# Variants of a minibinder against a Flavobacterium ankyrin repeat protein

Target, an ankyrin repeat domain-containing protein from Flavobacterium (possibly a single domain): MLKRKSLFILILTINVAFSQNTNCFDVARKGNLSDIKLLFDNDKNSVNAIDDKGSSMLILACYRGNQEVAQFLIENGANLNYVSNNGTALMACVFKSEFLLVDELIKKSVNLDLTDVNGLTALMLAVQFKNTEMVKKLLNAKANTTLKCKQNKTAFEYAVFSNNEEIINLLK

Starting minibinder, 67 residues: MTIDEELDELDDEVLDTPPPGKSGFIYLRRARLRYRLAVAAADGGDPEVIAELDRELAELEEIERQR

Folding the sequences together gives this model.
């Protein structure tokens, strides 16, 4: 019967599509709002899943520029202060110039002064990337300007090295 | 594949398996600059774009050498 073949093909197609569904880390990189909502509804603790490389879903979403999923994670209990081997979600957002996501992280009282394995803060990264607007945003949020990385340099010293007069003046 | 999609894959590769002592978004920035420079040089890119990439890359590498 044609109806039985059509139902069988539909069931097989659904199962193949479901078996090919991305894992939660692929949802973080490339998924949409419906995908992350489905994961969260099935397991609220999934927002804090860590992959086998030590990255959180929030870090992955931030450096891939997946704003919808990143914002959902921020609002729904992701650990904003998780430090991977590569740094924090805030650092990933600084790298991608995700100004709106940085605003959301600041609203949620993210620790601005966490460091990566080199002792670099998000403020130091923004200075080295010459991202003046991100520097302003982090300073307005009271990022600590006196911290030193493992090379014994402050954000101000990085600004002087780059000879970026506007950033130097912001950090004076 | 576009340059942006290539950079997304580079990001994944570098952040997933960073060389020893070369973790973090500062290292990723340098890796992306090297990749963009190589592509621009190979494709006969705009010399002004190549010079800008060269300058930014040299600056970030000099910061690393100062210890």
């Amino acid at each position: 019967m044609l109806k039985r073949k059509s139902l069988f093909i539909l069931i097989l197609t659904i199962n193949v599509a479901f078996s090919q569904n991305t894992n939660c880390f692929d949802v973080a990189r490339k998924g949409n709002l419906s995908d992350i909502k489905l994961l969260f509804d099935n397991d609220k603790n999934s927002v804090n899943a860590i992959d086998d490389k030590g990255s959180s879903m929030l870090i992955l979403a931030c450096y891939r520029g997946n704003q919808e999923v990143a914002q959902f994670l921020i609002e729904n209990g992701a650990n904003l202060n998780y430090v991977s081997n590569n740094g924090t979600a805030l650092m990933a957002c600084v790298f991608k110039s995700e100004f709106l996501l940085v605003d959301e992280l600041i609203k949620k009282s993210v620790n601005l002064d966490l460091t990566d394995v080199n002792g670099l803060t998000a403020l130091m990264l923004a200075v080295q990337f010459k991202n003046t607007e991100m520097v302003k945003k982090l300073l307005n949020a009271k990022a600590n300007t006196t911290l030193k990385c493992k090379q014994n340099k402050t954000a101000f010293e990085y600004a002087v090295f780059s000879n970026n007069e506007e950033i130097i003046n912001l950090l004076k | 594949m576009t340059i942006d999609e290539e950079l997304d894959e580079l990001d994944d590769e570098v952040l997933d398996t960073p060389p020893p002592g070369k973790s973090g978004f500062i290292y990723l920035r340098r890796a992306r600059l090297r990749y963009r420079l190589a592509v621009a040089a190979a494709d006969g890119g705009d010399p002004e774009v190549i010079a800008e990439l060269d300058r930014e890359l040299a600056e970030l590498e000099e910061i690393e050498r100062q210890r």

All three binder helices reach the site. Acidic helix 1 faces target Arg29, Tyr63, Arg64 and Lys96. Helix 2 covers a hydrophobic patch that includes target Met91, Ala92, Phe95, Leu125 and Phe129, and helix 3 meets target Lys130, Tyr158 and Phe161. All structures and effects on binding are computed, not measured. Each variant is built on, and compared with, the best sequence so far, called the working design.

## 1. L15M

Binder Leu15, in helix 1, rests against target Tyr63 and Asn86, with a backbone hydrogen bond to the latter. Methionine brings a large predicted gain and is carried forward. Its partners are the same, so the contacts do not explain the result; a flexible, unbranched chain may simply fit the tyrosine better.

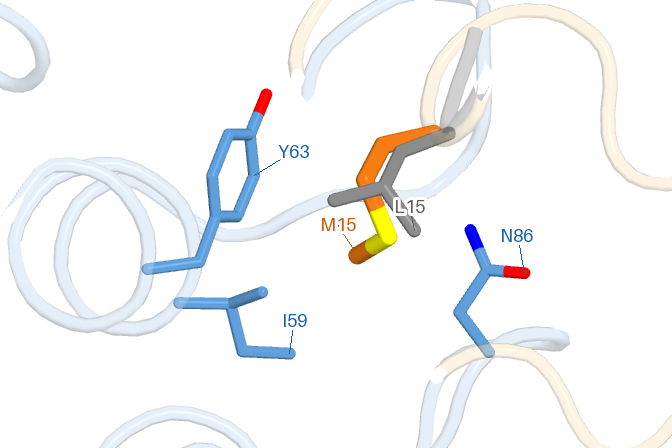
L15M by target Ile59, Tyr63 and Asn86 (blue), with the old side chain (gray) overlaid on the pose of the new (orange). Dashes in these pictures mark polar contacts in a single prediction; the text follows the consensus of the predictions, so the two can differ.

## 2. R29E

Binder Arg29, in helix 2, lies against target Phe129. With glutamate, predicted affinity decreases sharply. The binder adopts another pose, in which its Glu29 hydrogen-bonds to target Tyr63, touches Phe95 and pairs with Lys96. The reversed charge may draw it away from a better arrangement.

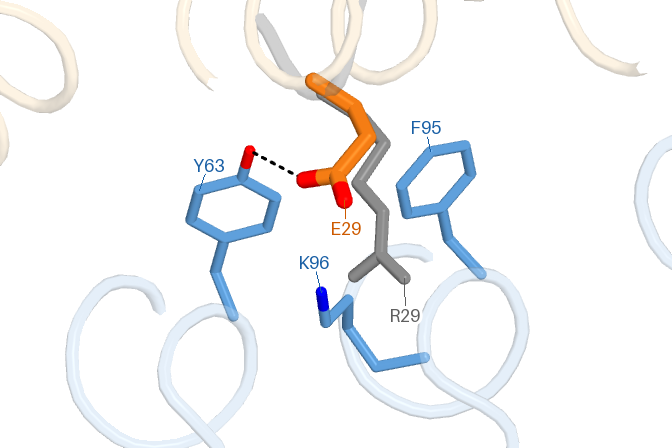
R29E near target Tyr63, Phe95 and Lys96, with the old binder overlaid on the new pose.

## 3. K22T/L60N

Binder loop residue Lys22 grazes target Val117 and Asn118, while Leu60 in binder helix 3 grazes target Gln128. The predicted effect is strongly negative. No reliable pose emerges, so new contacts cannot be read, and neither mutation can be singled out.

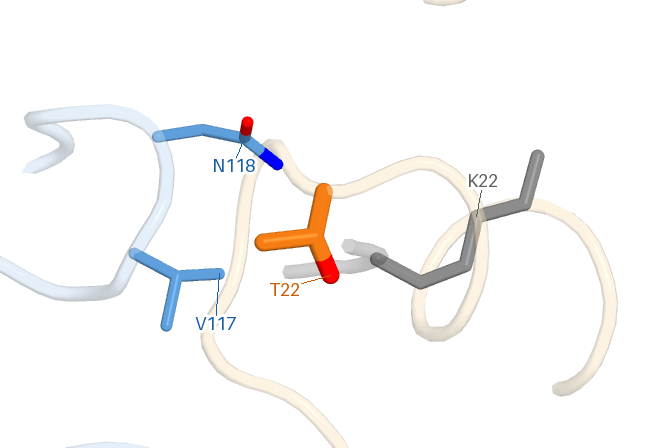
K22T near target Val117 and Asn118, with the variant placed on the earlier design's pose.

## 4. E9Y/R29K

Glu9 in binder helix 1 makes marginal contact with target Phe8 and Leu12, and binder Arg29 meets target Phe129. A large predicted loss follows. The tyrosine settles on target Leu12 and the lysine still reaches Phe129. Arginine's flat guanidinium group may suit that ring better, although the tyrosine could also be responsible.

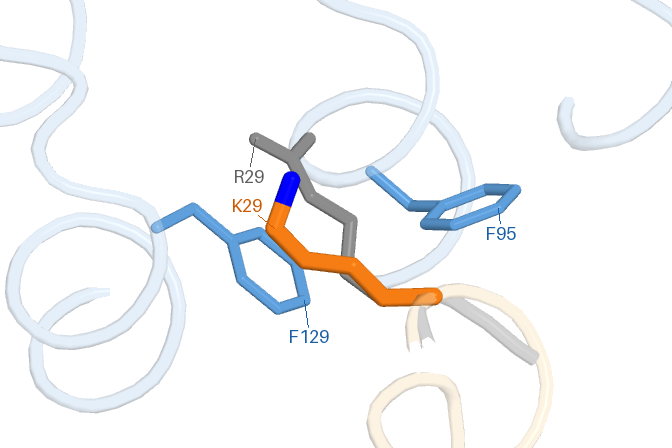
R29K beside target Phe95 and Phe129.

## 5. G24L

Binder Gly24, at the start of helix 2, scarcely reaches target Asn86 and Asp116. Predicted affinity increases, and G24L joins the working design. The leucine packs against target Asn86, plausibly filling space while steadying the helix. Elsewhere, binder Met15 releases that asparagine, binder Asp11 reaches target Phe95, and binder Arg29 bonds to the backbone of target Phe129.

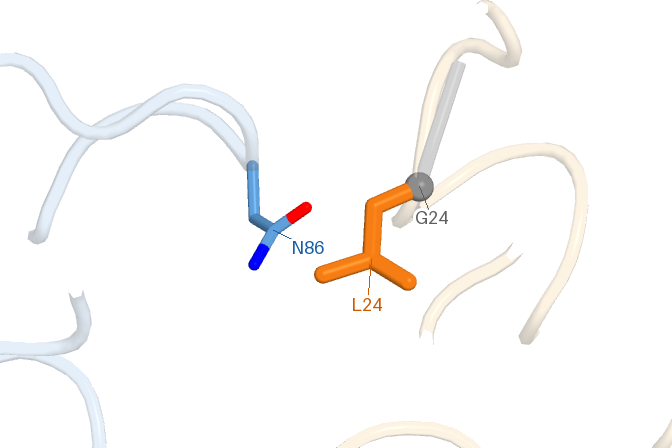
G24L beside target Asn86.

## 6. D11Q/S23N

Asp11 in binder helix 1 touches target Tyr63 and Phe95; binder loop residue Ser23 hydrogen-bonds to target Asp116 and Asn118. The pair produces a large predicted loss. The glutamine keeps both aromatic contacts, whereas the asparagine retains only the bond to target Asp116 and touches Leu120. The loop mutation is the likelier cause, though it is not isolated.

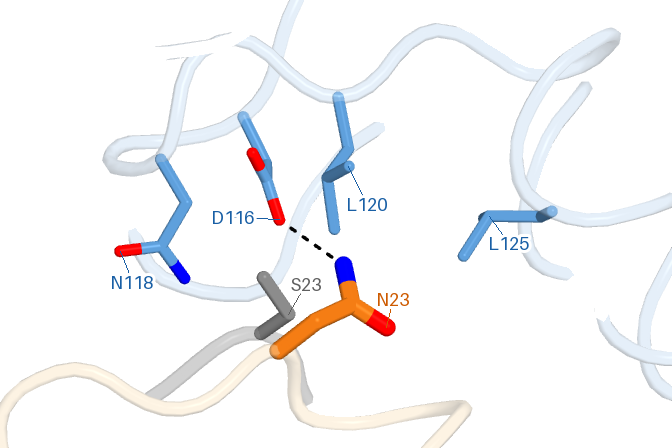
S23N among target Asp116, Asn118, Leu120 and Leu125.

## 7. E59R

Binder Glu59, in helix 3, forms a salt bridge with target Lys130. Reversing its charge leaves predicted affinity about the same. The arginine hydrogen-bonds to target Ser162 and the Gln128 backbone, while binder Glu56 takes over the salt bridge. Together these may offset the like charge near the lysine.

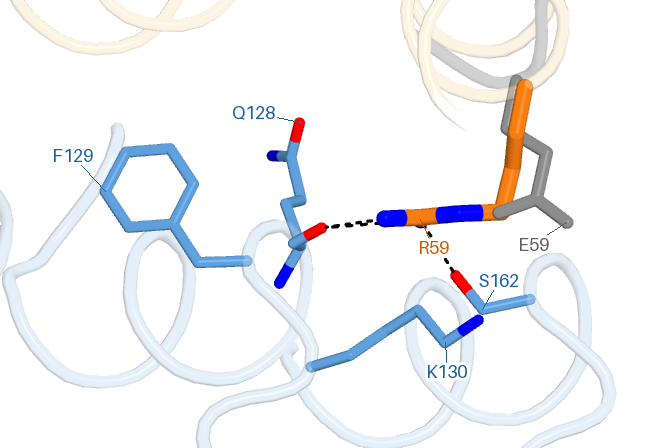
E59R with target Gln128, Phe129, Lys130 and Ser162.

## 8. M15L

Binder Met15, now resting on target Tyr63, reverts to leucine. The predicted effect is negative, so methionine stays. Leucine touches the same ring, which again suggests a difference in fit, one that persists with binder Leu24 present.

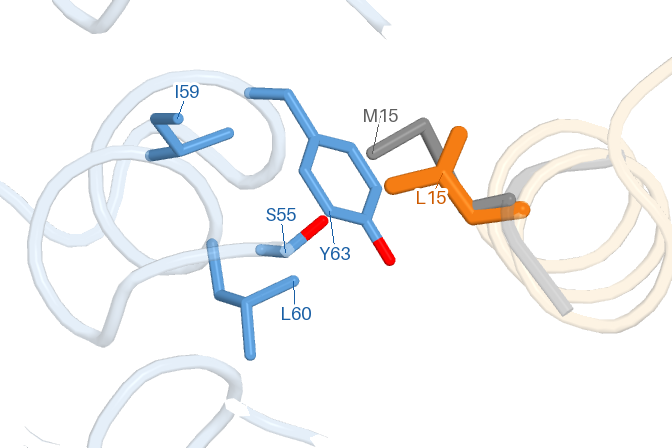
M15L with target Ser55, Ile59, Leu60 and Tyr63.

## 9. S23Y

Binder Ser23, the hydrogen-bond partner of target Asp116 and Asn118, is here mutated alone. Predicted affinity decreases steeply. Tyrosine lies against target Asn118 and Leu120 and bonds to Gln151, but both serine bonds vanish, as does the backbone bond from binder Gly21 to target Asn118. This polar niche probably needs a small side chain.

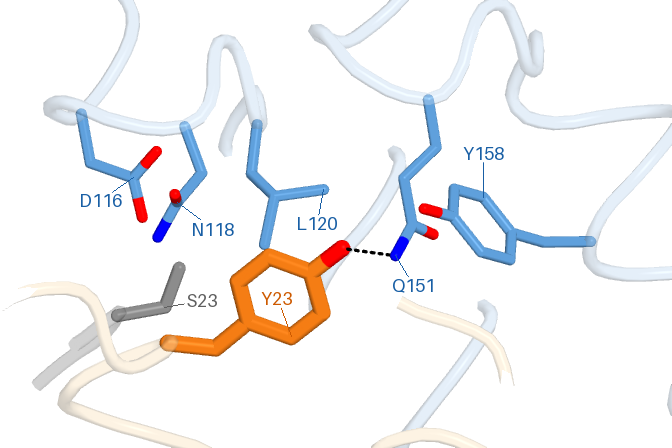
S23Y among target Asp116, Asn118, Leu120, Gln151 and Tyr158.

## 10. E9A

In the current working design, binder Glu9 pairs with target Lys30. The predicted effect of alanine is neutral. It makes no lasting target contact, which suggests that the salt bridge contributes little, as is common for exposed ion pairs.

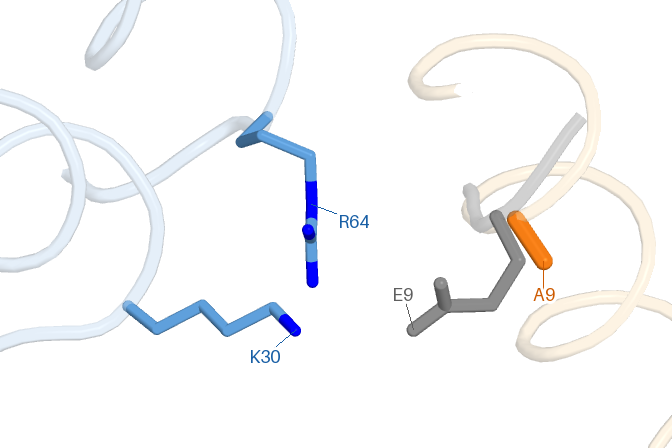
E9A near target Lys30 and Arg64.

## 11. E13Q

Binder Glu13, in helix 1, has no stable partner on the target. Predicted affinity is essentially unchanged with glutamine. The amide finds no partner either, so this charge appears dispensable.

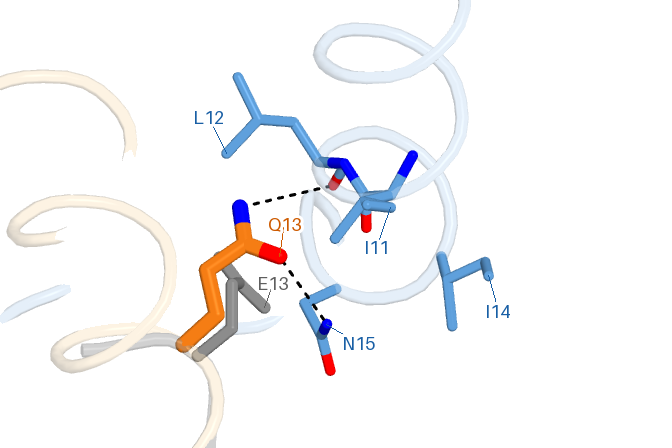
E13Q with target Ile11, Leu12, Ile14 and Asn15.

## 12. M15D/Q66Y

Binder Met15 contacts target Tyr63, and Gln66 in binder helix 3 skims target Gln151, Lys153 and Phe161. The result is a large predicted loss. The aspartate still touches target Tyr63 and adds a backbone bond to Lys53, while the new tyrosine meets Phe161. Binder Asp12, however, loses its hydrogen bond to target Tyr63. A carboxylate may unsettle this largely nonpolar spot, but Q66Y could share the blame.

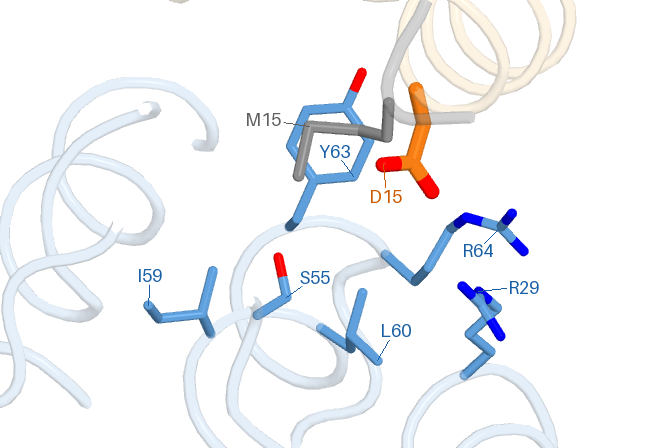
M15D with target Arg29, Ser55, Ile59, Leu60, Tyr63 and Arg64.

## 13. R30I/R67Q

Arg30 in binder helix 2 makes no consistent target contact, and the binder's terminal Arg67 leans on target Gln151. The predicted effect is positive, and both mutations enter the working design. The isoleucine stays off the interface, while the glutamine packs against and hydrogen-bonds to target Asn118. Binder Leu60 gains contact with target Gln128 as binder Ile26 leaves target Gln128 and Phe129. The new bond may help, but an indirect effect of R30I cannot be excluded.

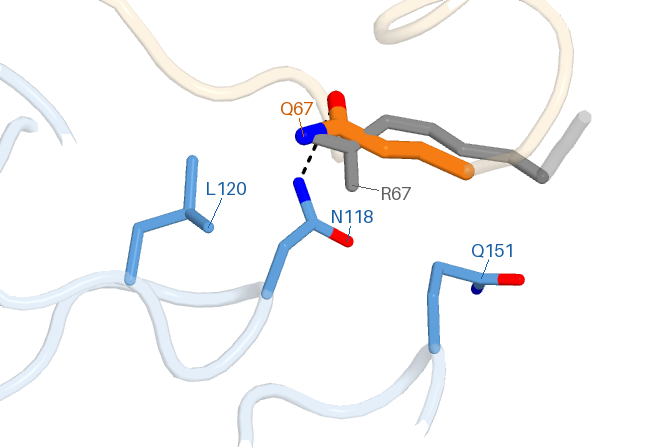
R67Q near target Asn118, Leu120 and Gln151.

## 14. V14L/D16S

In binder helix 1, Val14 lacks a regular target contact and Asp16 just brushes target Lys53. There is no appreciable predicted gain or loss. The leucine remains unengaged, and the serine makes a backbone bond to target Lys53. That may balance lost contacts between binder Ile26 and target Leu120 and between binder Gln66 and target Gln151.

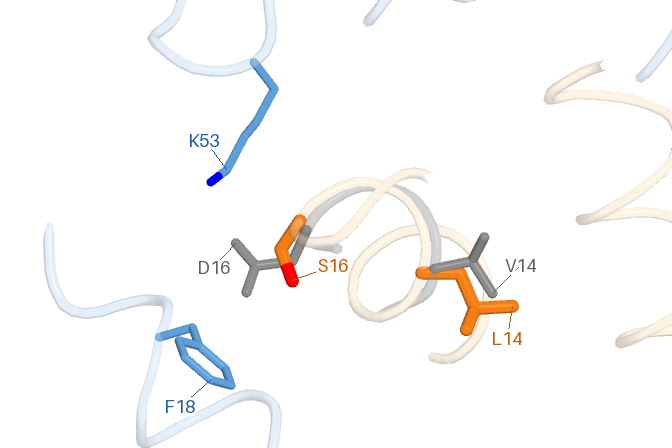
V14L/D16S with target Phe18 and Lys53.

## 15. M15K/Q67N

Binder Met15 sits on target Tyr63, and binder Gln67 bonds to target Asn118. Predicted affinity decreases. The lysine keeps the ring contact and bonds to target Ser55, but brings positive charge close to target Arg29. The shorter asparagine touches target Asn118 without a hydrogen bond. Either the repulsion or the missing bond could account for the loss.

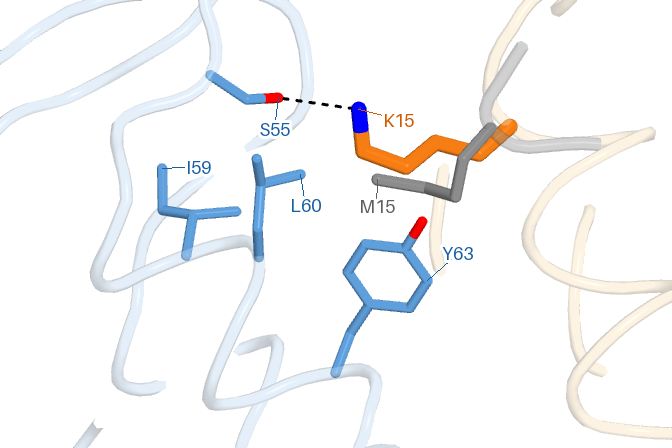
M15K with target Ser55, Ile59, Leu60 and Tyr63.

## 16. E13Q/D16S

Binder Glu13 has no persistent target contact, and binder Asp16 lies at the fringe of target Lys53. Removing both charges has a negligible predicted effect. The glutamine stays free and the serine only brushes that lysine, consistent with both positions being peripheral.

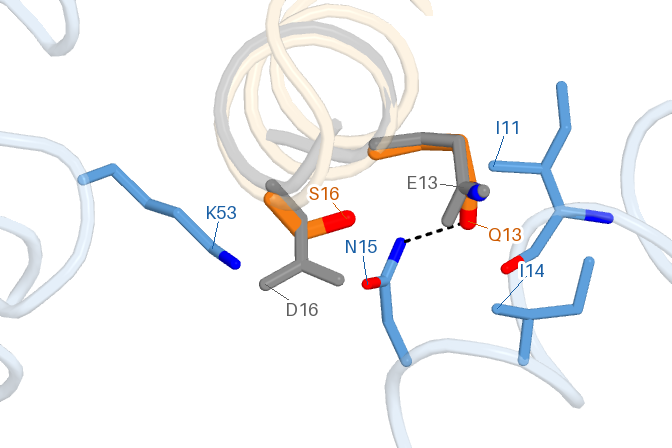
E13Q/D16S with target Ile11, Ile14, Asn15 and Lys53.

## 17. F25W

Binder Phe25, in helix 2, nestles against target Met91, Ala92 and Phe95. With tryptophan, predicted affinity holds roughly level. The larger ring keeps these partners, adds target Ile59, Tyr63 and Leu125, and bonds to the Asn86 backbone. Binder Pro18 and Gln66 lose contacts with target Asn86 and Gln151, respectively, so accommodating the bulk may cancel its benefit.

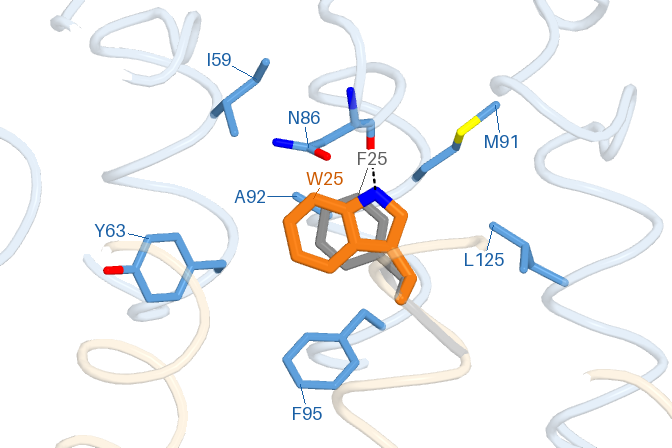
F25W among target Ile59, Tyr63, Asn86, Met91, Ala92, Phe95 and Leu125.

## 18. D8E

Binder Asp8, in helix 1, touches target Arg64 and forms a salt bridge with target Lys96. The longer acid makes little predicted difference. Glutamate pairs with target Arg64 instead, apparently exchanging one ion pair for a comparable one.

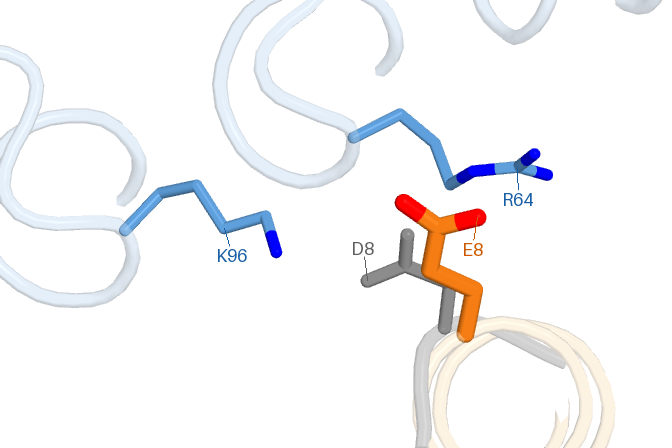
D8E with target Arg64 and Lys96.

## The final design and what the predictions favor

The best design is variant 13, which carries L15M/G24L/R30I/R67Q. It shows a large predicted gain over the start, and its interface is modelled with confidence.

Final sequence: MTIDEELDELDDEVMDTPPPGKSLFIYLRIARLRYRLAVAAADGGDPEVIAELDRELAELEEIERQQ

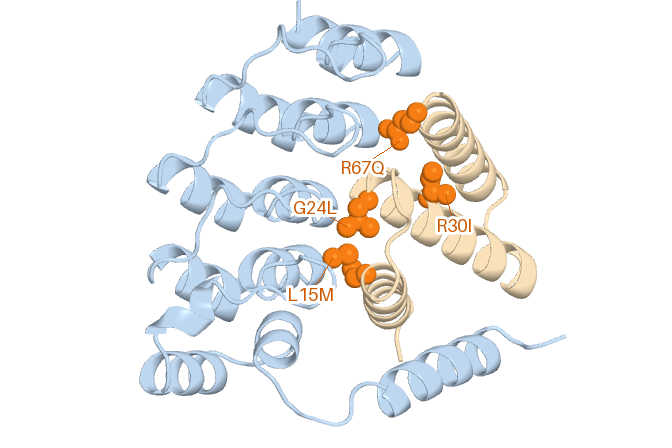
The final complex, with the target pale blue, the binder pale orange and side chains that differ from the start as orange spheres.

The predictions favor a hydrophobic center bordered by well-placed polar groups. Binder Phe25, Ile26 and Leu28 cover the patch around target Phe95 and Leu125, and tryptophan at binder position 25 is tolerated without benefit. Binder Asp8 and Asp12 pair with target Lys96 and Arg64, respectively, while binder Glu62 and Ile63 rest on target Phe161; of these four, only Asp8 is varied.

Single mutations give the clearest preferences in the binder: methionine over leucine at 15, against target Tyr63; leucine over glycine at 24, against target Asn86; a small hydrogen-bonding serine at 23, facing target Asp116 and Asn118; and arginine over glutamate at 29, beside target Phe129. Binder Ile30 and Gln67 are favored as a pair. The mutations that leave predicted affinity level, at binder positions 8, 9, 13, 14, 16 and 59, suggest latitude around the rim.

The predictions argue against bulk at binder position 23 and an acid at 29. Less directly, because the evidence comes from double mutations, they also disfavor either charge at 15 and the combinations K22T/L60N and E9Y/R29K.